Interviewer: What is the target?

Designer: A TRIM71-like E3 ubiquitin-protein ligase from Valvatida, possibly just one domain. The site consists of strands and loops from both ends of its chain.

Interviewer: The target sequence is: MERWARGIAATRTGNRLVVVAENASRVKVFDKDNTLAFQFPTVPPSEVSKTAVDLWSVAVKTDGTIVVGDVQRMVLTEHSPTDGELRSTVPVKIEPRYVAVDSNDRVVISDCEQQLVGVVSANGDTLFTIKPTIDGEVVRYCTGVCADSAGIYVAMHNDDDDTGHIHHYDPQGGFLHCIAEGLHYPQGITFVADGQLAVADFNSVKIYDFI

The starting 66-residue minibinder is: MVRVRDFPFEIVDVDDDITEEEFNEARRSLLRRIPAALFSGQSPSSGEFEFESSSGKRIRVRYRER

How do they meet?

Designer: The binder's first strand pairs with the target backbone from Asn203 onward, while its helix lies across neighbouring strands. All structures and binding effects here are computed predictions, with nothing measured.

Interviewer: The first candidate makes V2P, V4I and E10M. Binder Val2 touches target Tyr208 and Phe210, Val4 touches Tyr208, and Glu10 has no steady partner. What happens?

Designer: It ranks far worse, so the start remains the running best. The model cannot place this binder reliably, leaving no contacts to explain why.

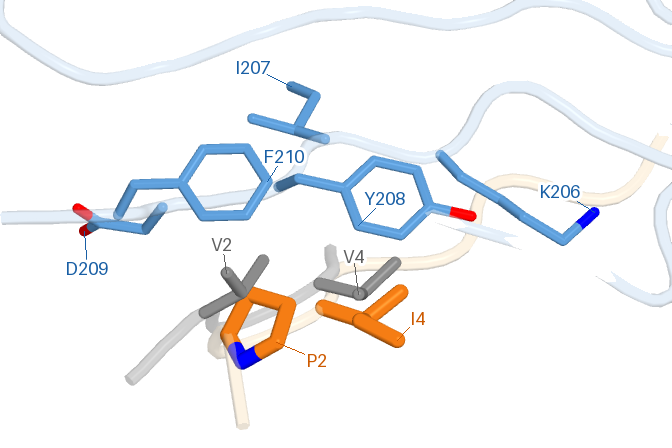
V2P and V4I near target Tyr208 and Phe210, with old side chains gray, new ones orange and target residues blue. Dashes in these pictures mark polar contacts in a single prediction; the text follows the consensus of the predictions, so the two can differ.

Interviewer: What about S46E, where the second strand's serine has no lasting target contact?

Designer: It ranks better and becomes the running best. The glutamate finds no partner either, but the binder shifts, bringing its Phe9 against target Val205 and its Arg28 against target Gln187. The effect seems indirect.

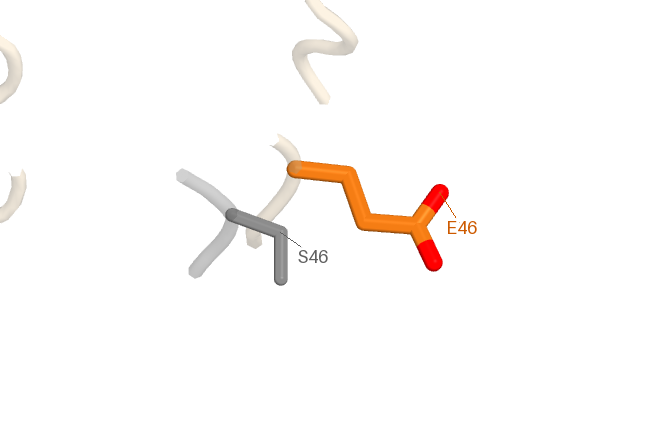
S46E, with no target residue close enough to draw.

Interviewer: Next come E25Q, S29M, L31Y and F39R in the helix. Glu25 and Ser29 touch target Trp4, Leu31 covers target Gly188 to Thr190 and Ala198 to Ala200, and Phe39 meets target Ala193.

Designer: These are predicted to improve binding, and all carry forward. The binder shifts again. Tyr31 covers much the same patch and hydrogen-bonds to the target backbone at Ile189 and Thr190, as Arg39 does at Phe191 and Val192. Gln25 and Met29 lack steady contacts. The added bonds may help, but no edit is isolated.

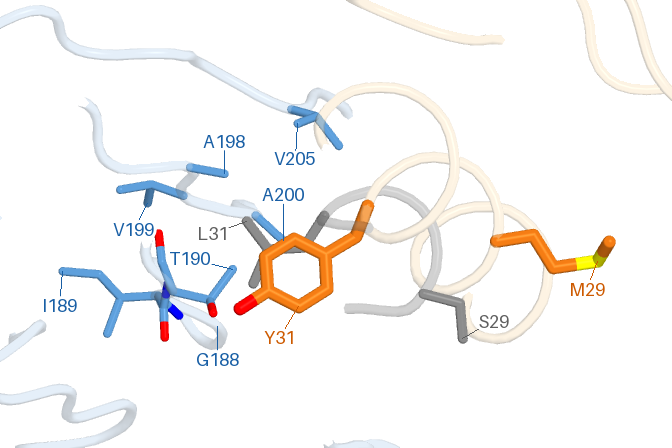
L31Y and S29M, with target Gly188 to Thr190 and Ala198 to Ala200.

Interviewer: V2P and V4I return, now with P35V. The valines still meet target Tyr208, Val2 also Phe210, and the helix's Pro35 touches target Val192.

Designer: This ranks better, giving a new running best. In a shifted pose, Pro2 keeps Phe210, Ile4 keeps Tyr208, and Val35 reaches target Ile8, Thr190 and Val192, plausibly filling that surface better. The first candidate's setback may therefore reflect E10M or its different background.

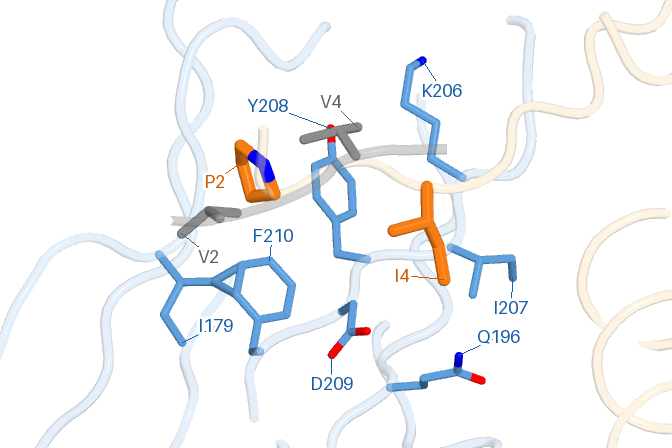
V2P and V4I beside target Tyr208 and Phe210.

Interviewer: And P2R, Q25Y and E52W? Pro2 touches target Phe210 and Gln25 target Trp4. Glu52 bonds to the target backbone at Glu2 and Trp4 and forms a salt bridge with target Arg3.

Designer: The candidate ranks worse and is dropped. Arg2 bonds to target Asp209's backbone and Tyr25 meets target Glu2 and Arg3, but Trp52 holds nothing steadily. Losing the glutamate's grip on the target's N-terminus is a likely cost.

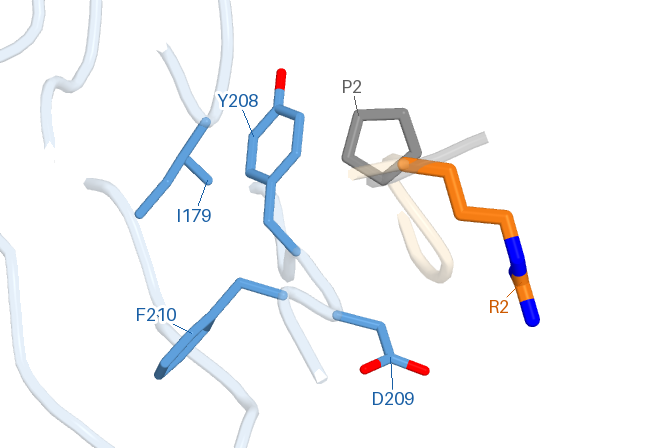
P2R near target Tyr208, Asp209 and Phe210.

Interviewer: Take F23W, N24F and R58I. In the helix, Phe23 lies against target Phe202 and Asn203, and Asn24 grazes target Gln187. The third strand's Arg58 touches target Met1.

Designer: Predicted binding improves, making this the running best. Trp23 keeps both partners and adds a hydrogen bond to Phe202's backbone, Phe24 joins it against Phe202, and Ile58 stays with Met1. Surrounding these nonpolar target side chains with nonpolar ones may explain the shared gain.

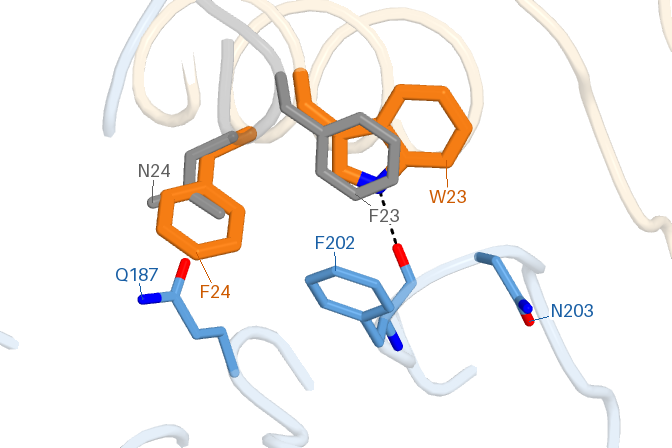
F23W and N24F with target Gln187, Phe202 and Asn203.

Interviewer: How about P8M, Q25V and R33Q? Pro8 touches target Ser204, Gln25 touches target Trp4, and Arg33 has a salt bridge to target Glu2.

Designer: They rank far worse and are discarded. Met8 meets target Asn203 instead, while Val25 and Gln33 have no stable partners. The lost charge pair could matter, as could replacing a rigid proline.

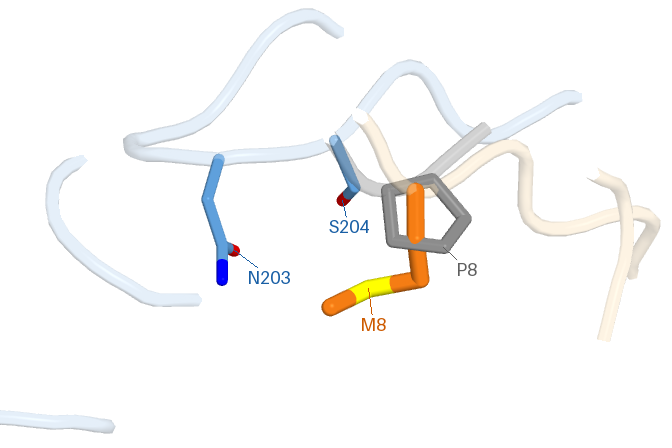
P8M beside target Asn203 and Ser204.

Interviewer: Consider Y31F, V35T, L38A and E50L. Tyr31 has its two backbone bonds, Val35 touches target Thr190 and Val192, Leu38 target Val192 and Ile207, and Glu50 target Met1.

Designer: The ranking is about level, so the running best stays. Phe31 covers the same patch without those bonds, suggesting the hydroxyl is dispensable. Thr35 and Leu50 keep their partners, while the shorter Ala38 reaches only Val192.

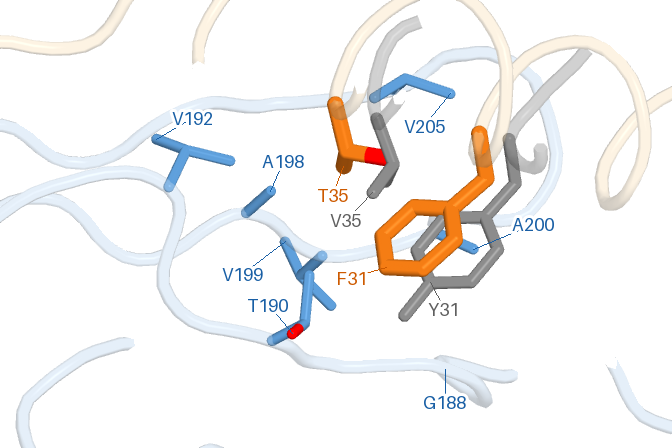
Y31F and V35T with target Gly188, Thr190, Val192 and Ala200.

Interviewer: What does R3K do alone? Binder Arg3 pairs backbone to backbone with target Asp209.

Designer: Predicted binding is essentially unchanged, and the edit is not kept. Lys3 rests against target Lys206 and Tyr208, while binder Ile4 gains a backbone bond to target Ile207. The strand apparently trades one bond for another.

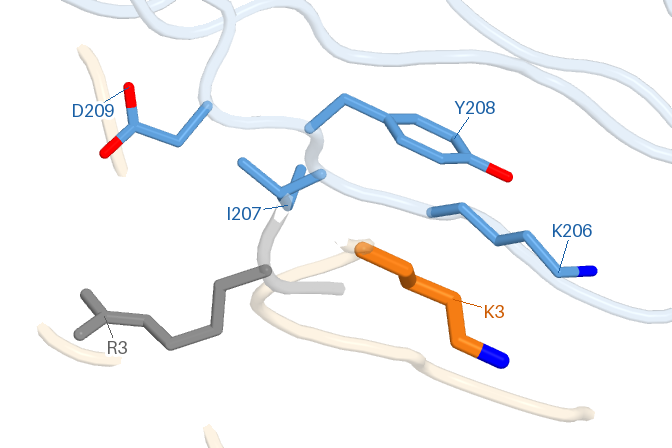
R3K beside target Lys206 to Asp209.

Interviewer: Now I4R, F7L, F51M and E52M. Ile4 touches target Tyr208, Phe7 target Val205 and Ile207, and Phe51 target Trp4. Glu52 holds target Glu2 to Trp4.

Designer: That ranks far worse and is set aside. Leu7 and Met51 keep their partners in a shifted pose, but Arg4 sits near the like-charged target Lys206, and Met52 loses the salt bridge and backbone bonds. Both repulsion and lost anchoring may contribute.

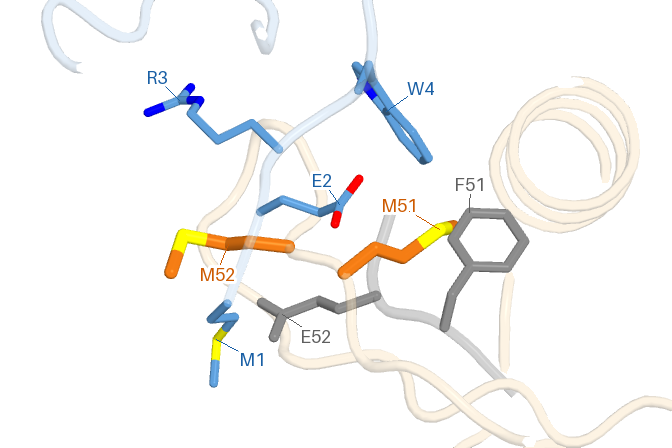
F51M and E52M with target Met1 to Trp4.

Interviewer: Then F9M, Y31F, L38V and I58K? Phe9 touches target Asn203 and Ser204, Tyr31 covers its patch, Leu38 meets target Val192 and Ile207, and Ile58 target Met1.

Designer: The set is predicted to impair binding greatly, so none is kept. Met9 retains only a backbone bond to Asn203, Phe31 loses the hydroxyl's bonds, Val38 loses Ile207, and Lys58 loses Met1. Since Y31F and a shorter residue 38 are tolerated in an earlier candidate, suspicion falls on F9M and I58K.

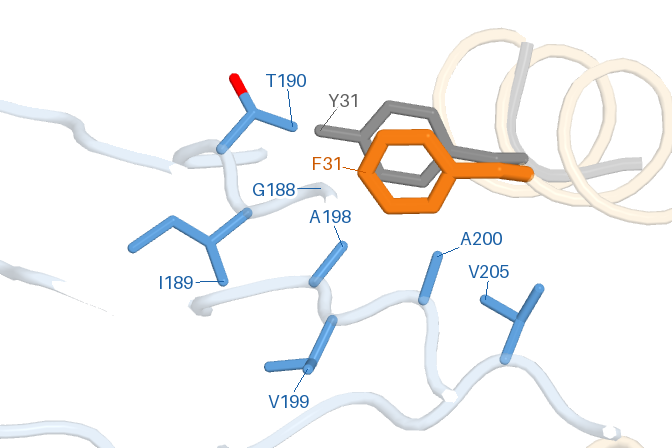
Y31F over target Gly188 to Thr190 and Ala198 to Ala200.

Interviewer: Q25E restores the starting glutamate where Gln25 touches target Trp4. Does it matter?

Designer: It ranks about the same, and Gln25 stays. The similarly shaped glutamate also touches Trp4, so charge seems unimportant here.

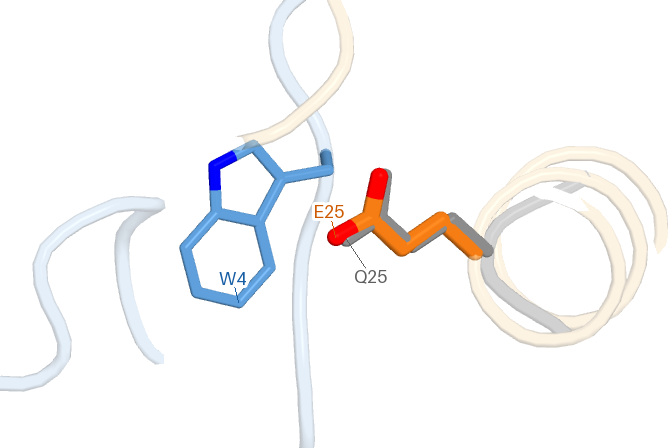
Q25E beside target Trp4.

Interviewer: What of R5L, R28H and F51Y? Arg5 pairs with target Ile207, Arg28 touches target Ala5 and Arg6, and Phe51 meets target Trp4.

Designer: Together they rank far worse and are dropped. Leu5 keeps its pairing and His28 even adds target Gly7 and Ile8. However, Tyr51 leaves Trp4, and binder residues 2 to 4 lose their former contacts with target Tyr208 to Phe210, which may outweigh the additions.

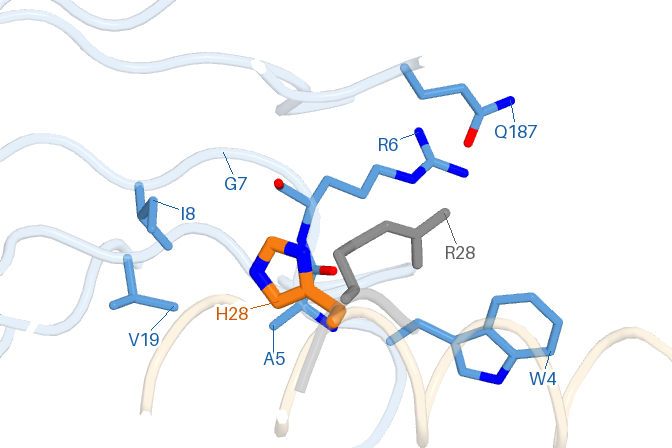
R28H with target Ala5 to Ile8.

Interviewer: And R5K, F24E and L38I? Arg5 pairs with target Ile207, Phe24 touches target Phe202, and Leu38 meets target Val192 and Ile207.

Designer: This ranks worse, leaving the running best in place. Lys5 and Ile38 preserve their contacts, but Glu24 only brushes target Trp4, and binder Trp23 also loses Phe202. A charge probably disrupts that aromatic cluster.

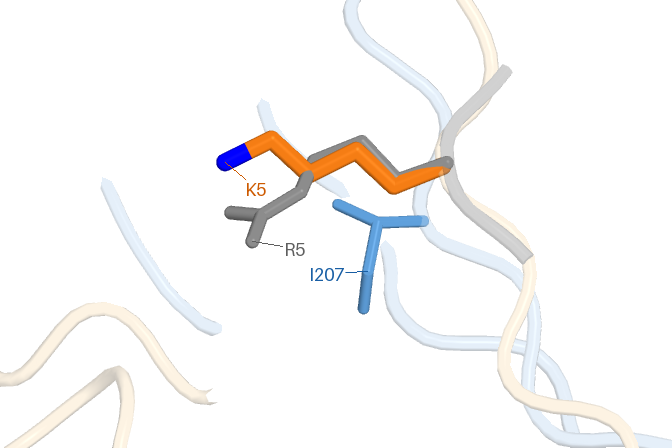
R5K beside target Ile207.

Interviewer: Take R5E, R27M, I34V and S53Q. Arg5 pairs with target Ile207, Ile34 touches target Val205, and Ser53 skims target Trp4. Arg27 hydrogen-bonds to target Gln187 and the backbone of Tyr185, Ala200 and Asp201.

Designer: Predicted binding is much impaired, and the edits are discarded. Glu5 and Val34 keep their partners, and Gln53 has none. Met27 occupies the same area, but its side chain cannot donate hydrogen bonds, a likely part of the loss.

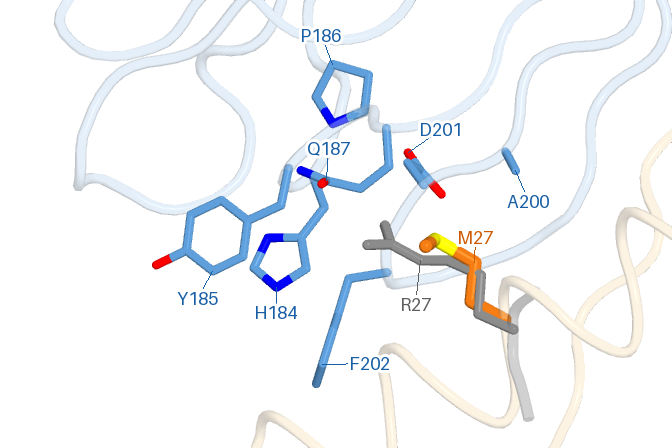
R27M among target Tyr185, Gln187, Ala200 and Asp201.

Interviewer: What about F7W, R27H and R33N? Phe7 lies against target Val205 and Ile207, Arg27 has its hydrogen-bond network, and Arg33 pairs with target Glu2.

Designer: These rank far worse and are not kept. Trp7 retains its contacts. His27 touches target Ala200 to Phe202 without the bonds, and Asn33 loses the salt bridge. Both shorter replacements probably lack arginine's reach and charge.

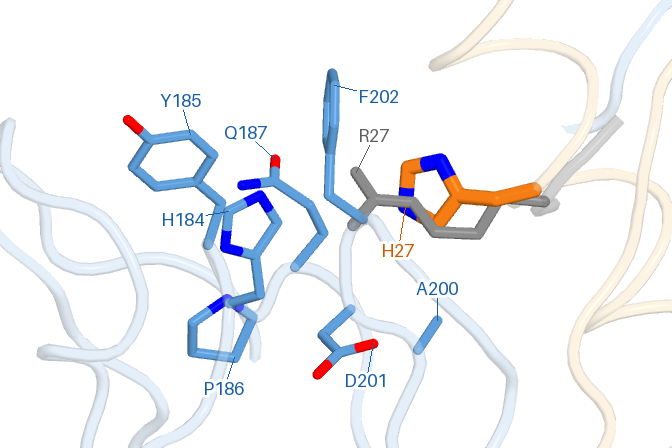
R27H among target Tyr185, Gln187 and Ala200 to Phe202.

Interviewer: Which design comes out best overall?

Designer: The sixth candidate, which ranks far better than the start and has a confidently predicted interface. It carries V2P, V4I, F23W, N24F, E25Q, S29M, L31Y, P35V, F39R, S46E and R58I.

Its sequence is: MPRIRDFPFEIVDVDDDITEEEWFQARRMLYRRIVAALRSGQSPSEGEFEFESSSGKIIRVRYRER

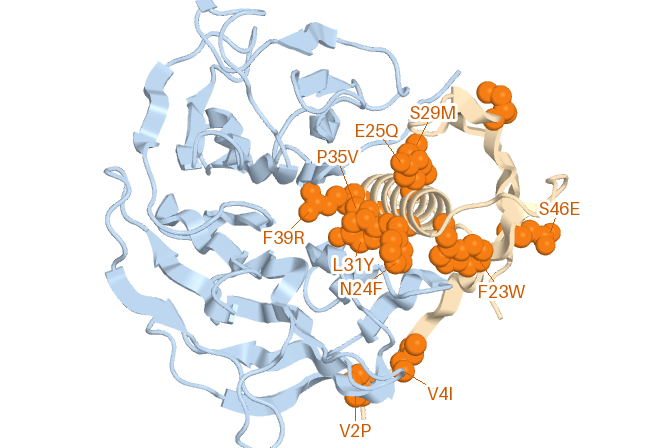
The final complex, with the target pale blue, the binder pale orange and side chains that differ from the start as orange spheres.

Interviewer: So what does this target want from a binder?

Designer: The predictions favor a strand paired along target Asn203 to Asp209, with nonpolar side chains at binder positions 4, 7 and 9. On the helix, they favor aromatics at 23 and 24 around target Phe202, an aromatic at 31 over the small residues near target Gly188, and a compact branched residue at 35. Binder Arg27 supplies a hydrogen-bond network, while binder Arg33 and Glu52 complement target Glu2 and Arg3. Binder positions 3 and 25 tolerate conservative edits.

The predictions argue against replacing those three charged anchors, placing a positive charge at binder position 4 near target Lys206, or putting an acid at binder position 24. Most of these lessons come from grouped edits, so each position's share remains an inference.